The starting design is a 92-residue helical minibinder set against a CoA-binding domain-containing protein from Synergistales.

Target sequence: MEWERIIKEYVCSPCKVAVLGATVETGKPVSGVLSYLKSREFVIYPVNPKYIGLKIFDLDFYSSIKGIPEAIDILLVFIGPKNQGFLLDELKQIAYKPIIWFQPGAQNPQLEEKLKELGYDVVSGECIMAVHSTNCR

Starting binder: MSELEKIFEELYKVMDSEEFVELFERAADVIRNISSEELIKKGKKYLKKIKKEIKDEEDYEDKLSYFVALISLHPNFKEVFSNLSDLLEDYQ

All structures and binding effects here are computed, not measured, and may be mistaken. Residues belong to the binder unless marked as the target's.

Helices 2 and 4 form most of the interface. On helix 2, F20 and F24 rest against target M129, and E25 forms a salt bridge with target R40. On helix 4, E58 and D62 pair with target K28, S65 and Y66 cover target P29, and L73 meets target A130.

## Trial 1: Y12Q

Y12, on helix 1, only grazes target G27. In the prediction, Y12Q looks like an improvement and becomes the parent, the design that receives the next change. Glutamine touches the target just as lightly, so the contacts do not explain the gain.

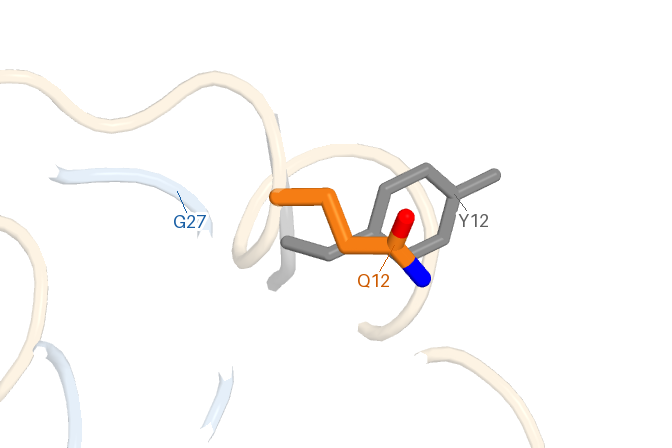
Y12Q beside target G27, with the old side chain gray, the new one orange and the target blue. Here and below, any dashes link polar atoms that lie close in one sampled model; a bond that most other predictions lack is treated as absent in the text.

## Trial 2: A28R

A28, on helix 2, scarcely reaches target S133. Predicted binding with A28R improves, and the change is kept. The longer arginine lies against that serine and hydrogen-bonds to it, a plausible source of the gain. The pose also shifts, giving S17 hydrogen bonds to target T26.

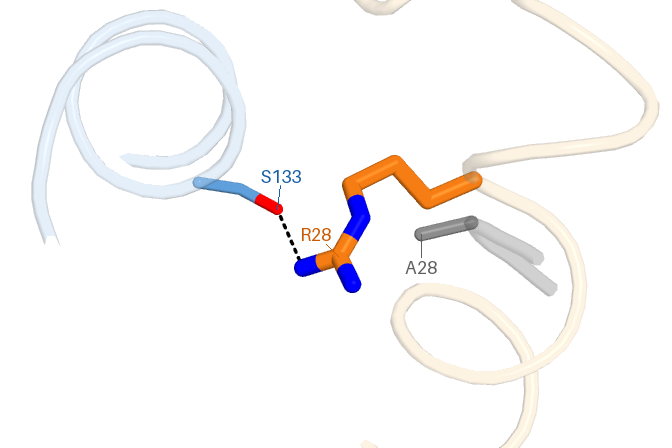
A28R beside target S133.

## Trial 3: Y66K and L73I

On helix 4, Y66 covers target P29 and hydrogen-bonds to the backbone of target G27, while L73 contacts target A130. Relative to the parent, the pair is predicted to strongly disfavor complex formation and is dropped. No reliable pose emerges. Either losing the ring or reshaping the leucine could be responsible.

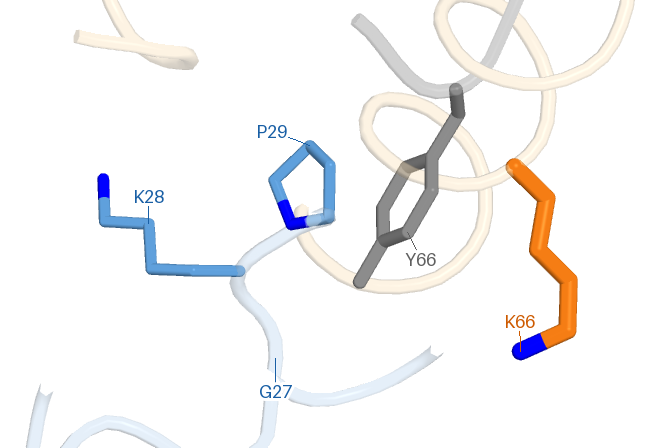
Y66K with target G27, K28 and P29.

## Trial 4: M15I, F24L and L73F

Loop residue M15 brushes target G27, F24 sits against target M129, A130 and S133, and L73 also meets target A130. The model suggests that these changes leave affinity far lower, so the parent stays. The variant cannot be placed confidently, perhaps because exchanging aromatic and aliphatic shapes spoils the fit around target A130.

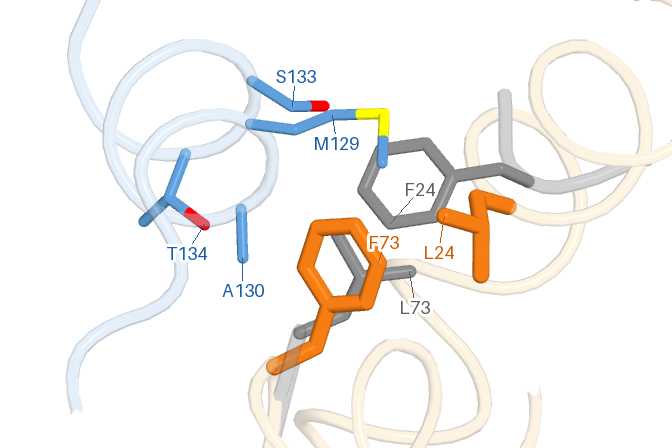
L73F and F24L with target M129, A130, S133 and T134.

## Trial 5: S65E, V68S and K78R

On helix 4, S65 touches target P29 and V68 touches target P104. On helix 5, K78 pairs with target E126 and hydrogen-bonds to the backbone of target S124. Modelled binding is greatly diminished, and the mutant is set aside. The pose shifts, and E65 keeps its proline contact while S68 and R78 disengage. Those losses, or a charge beside nonpolar proline, may account for the drop.

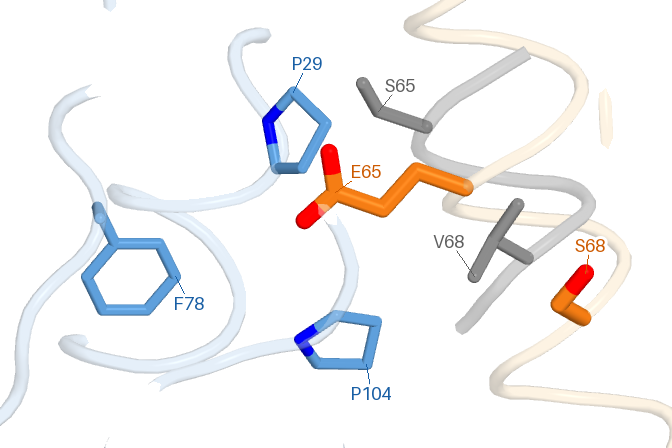
S65E and V68S with target P29, F78 and P104.

## Trial 6: R28K and K78N

R28 hydrogen-bonds to target S133, and K78 engages target S124 and E126. When both changes enter the binder, predicted affinity falls, and neither is kept. K28 still bonds to target S133, whereas N78 has no stable partner. The lost salt bridge is therefore a likely cause, though it is not tested alone.

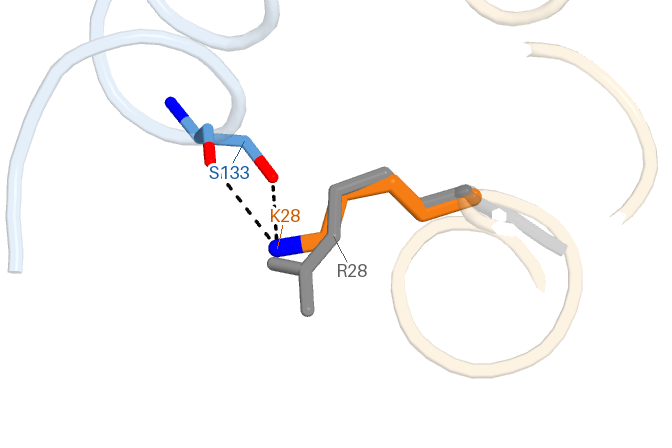
R28K beside target S133.

## Trial 7: M15K and F77Y

M15 skims target G27, and F77, on helix 5, leans on target P104. The double mutant looks like a step forward in predicted binding and becomes the parent. K15 remains peripheral, while Y77 hydrogen-bonds to target E126. Its added hydroxyl suits a carboxylate partner and may supply the gain, though K15 could contribute.

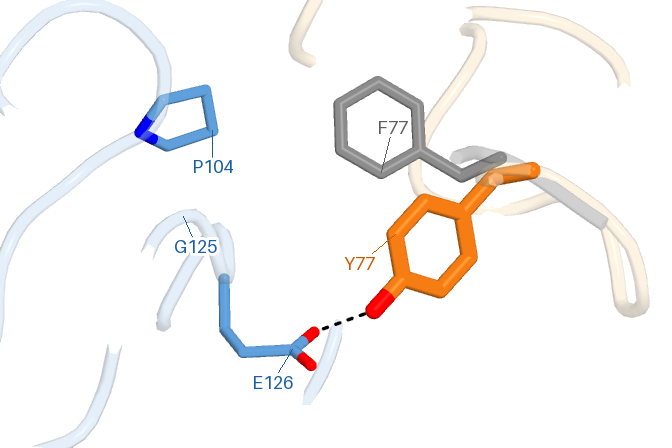
F77Y with target P104, G125 and E126.

## Trial 8: L73A

L73 rests against target A130. Computed binding with L73A worsens sharply, so leucine stays. Alanine hardly reaches target A130 and T134, which suggests that leucine's nonpolar bulk fills space against this target helix.

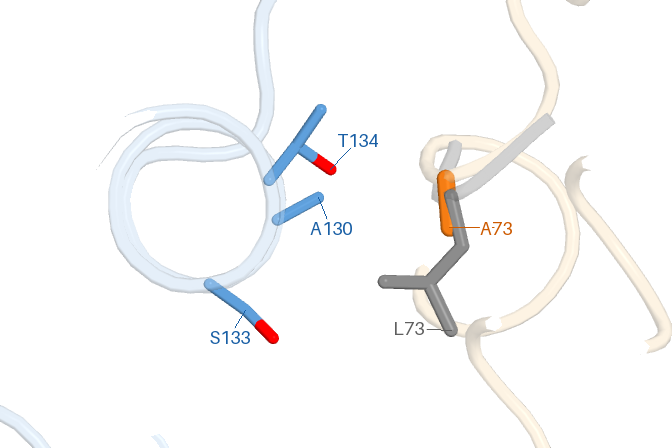
L73A with target A130, S133 and T134.

## Trial 9: V21T and L73I

V21, on helix 2, lies over target G32, and L73 over target A130. Compared with the parent, the pair seems to heavily disfavor the modelled complex and is discarded. No dependable pose is found. Both changes roughly conserve size, so threonine's polarity or isoleucine's branching near the backbone may be the problem.

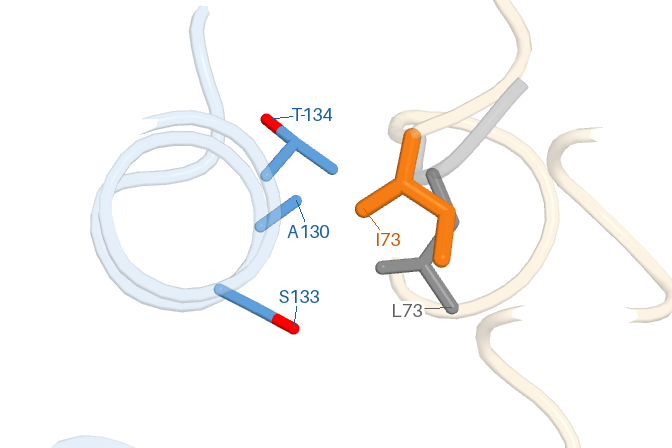
L73I laid onto the parent's pose, with target A130, S133 and T134.

## Trial 10: F24R

F24 nestles among target M129, A130 and S133. The model puts affinity with F24R far lower than before, and the parent stands. The variant has no trustworthy pose. A flexible, charged side chain probably cannot replace a ring on this largely nonpolar patch.

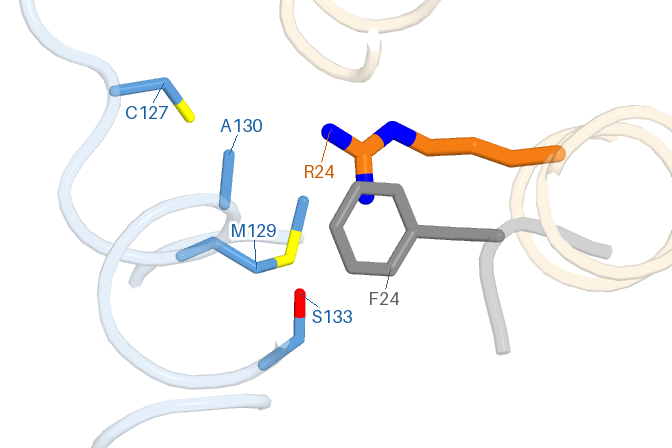
F24R with target C127, M129, A130 and S133.

## Trial 11: V21Y and D62M

V21 contacts target G32, while D62 lies along target K28 and P29, forming a salt bridge with the lysine. Predicted binding is much diminished, and both changes are dropped. Without a confident placement the cause is uncertain, but crowding by tyrosine and loss of the charge pair are both plausible.

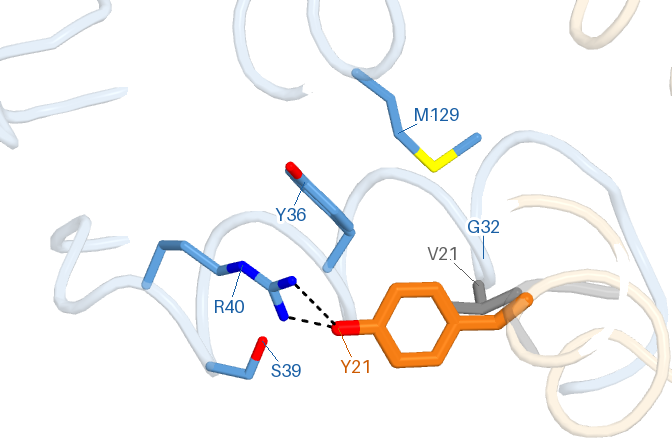
V21Y with target G32, Y36, S39, R40 and M129.

## Trial 12: Q12Y and S65Y

Q12 now has no lasting target contact, and S65 touches target P29. With both tyrosines in the binder, expected affinity rises, making this the parent. The restored Y12 makes no steady contact either. Y65 spans target P29 and F78 and hydrogen-bonds to target Q103, so greater coverage of nonpolar surface is the likelier explanation.

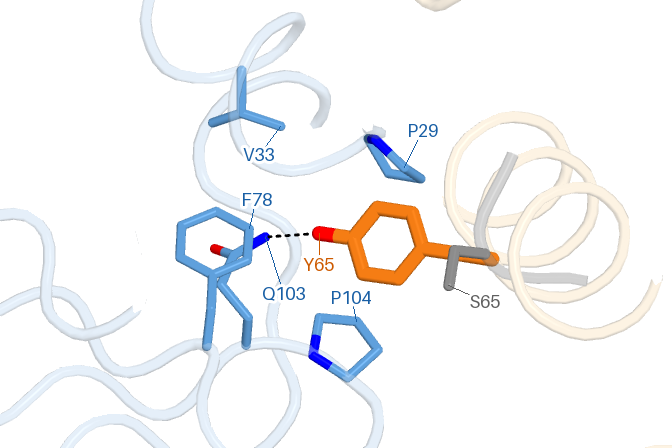
S65Y with target P29, V33, F78, Q103 and P104.

## Trial 13: E25F, Y65M and Q92N

E25 pairs with target R40, Y65 engages target P29, F78 and Q103, and terminal Q92 grazes target Q107. In the model, this mutant looks like a large step backward and is not kept. F25 trades the salt bridge for contact with target Y36, M65 retains the packing without the hydrogen bond, and N92 disengages. The lost polar interactions may share the blame.

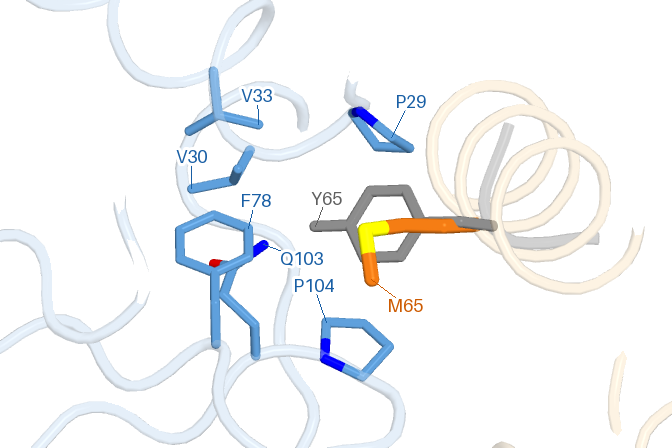
Y65M with target P29, F78 and Q103 among its neighbors.

## Trial 14: R32S and D62W

R32, on helix 2, leans on target T134, while D62 pairs with target K28 and touches target P29. Predicted binding worsens greatly, leaving the parent in place. S32 loses contact, and W62 lies across target G27, K28 and P29. Its bulk apparently does not make up for the lost salt bridge and arginine contact.

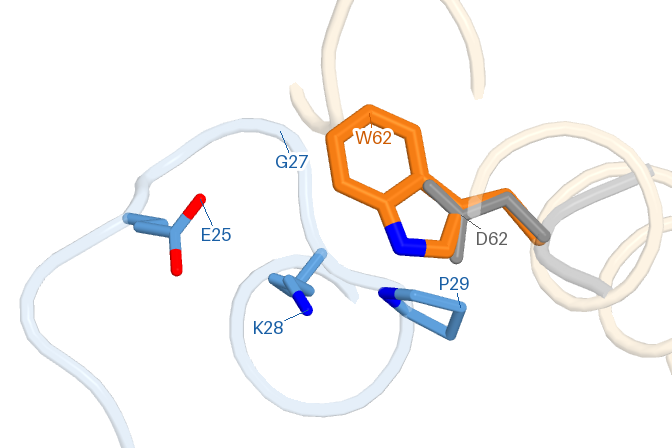
D62W with target E25, G27, K28 and P29.

## Trial 15: S17A, Y65L and F81K

S17, on helix 2, hydrogen-bonds to the backbone of target T26, G27 and G32. Y65 engages target P29, F78 and Q103, and F81, on helix 5, has no regular partner. Relative to the parent, the changes are predicted to favor complex formation and are carried forward. A17 bonds through its backbone to target T26 and touches target S31, L65 keeps only target P29, and K81 hydrogen-bonds to the backbone of target G125. V21 also gains target Y36 and M129. Together, these contacts may outweigh those lost.

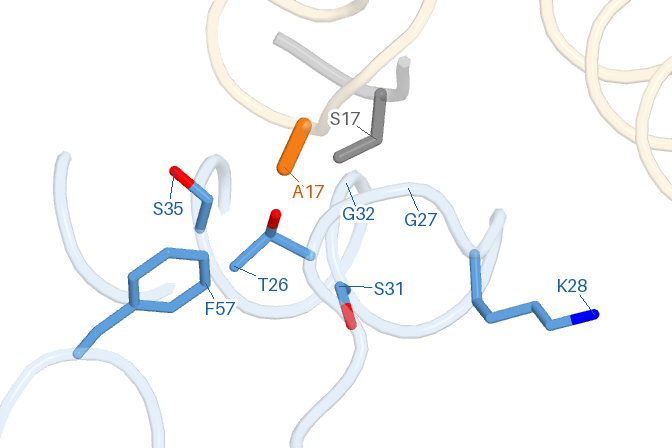
S17A with nearby target residues, including T26, G27, S31 and G32.

## Trial 16: F20W and Q92I

F20 sits on target M129, and the backbone of Q92 hydrogen-bonds to target Q107. The model suggests that the pair leaves affinity about where it was, so the parent is retained. I92 keeps the bond, which needs no particular side chain. W20 adds contact with target G32 while V21 loses target M129, possibly an even trade.

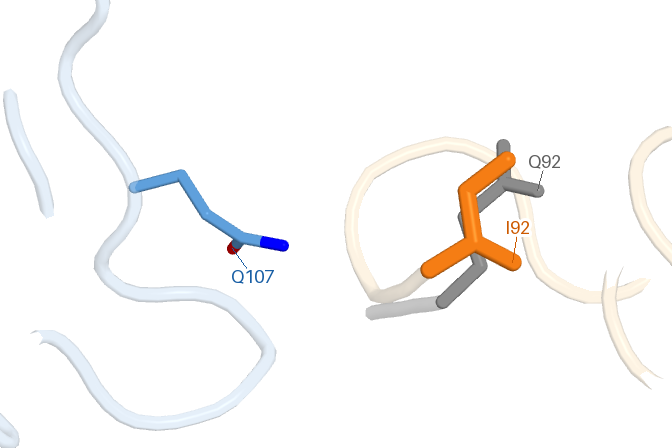
Q92I beside target Q107.

## The final design and what the predictions favor

The best design comes from trial 15 and is predicted to bind far better than the start. It carries M15K, S17A, A28R, S65L, F77Y and F81K.

Final binder: MSELEKIFEELYKVKDAEEFVELFERARDVIRNISSEELIKKGKKYLKKIKKEIKDEEDYEDKLLYFVALISLHPNYKEVKSNLSDLLEDYQ

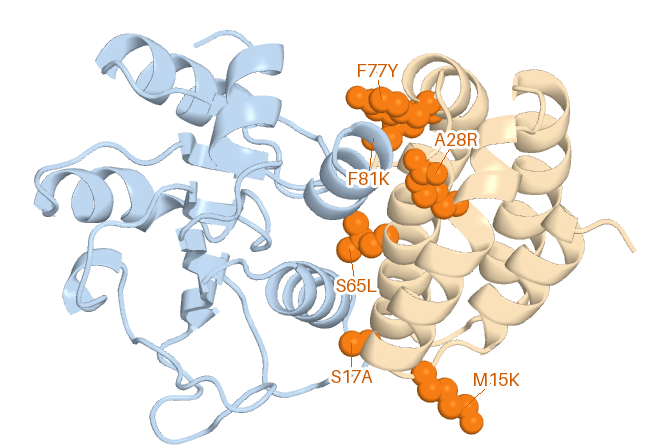
The final complex, with the target pale blue, the binder pale orange and side chains that differ from the start as orange spheres.

The predictions favor a nonpolar center facing target M129 and A130, with an aromatic ring at 20, valine at 21, phenylalanine at 24 and leucine at 73. L73 is not among the final pose's main contacts, yet every variant replacing it fares far worse. Near target P29 and P104, they favor Y66, V68 and leucine or tyrosine at 65.

Around this center, the favored designs place acids at 25, 58 and 62 opposite target R40 and K28. Hydrogen-bond donors at 28, 77 and 81 reach target S133, E126 and G125, respectively, and a small residue at 17 lies beside target T26.

The clearest changes to avoid are shrinking L73 and putting arginine at 24, each tested alone. Removing salt bridges at 25, 62 or 78, or replacing V21 or Y66, also accompanies weaker predicted binding, although that evidence comes only from combined changes.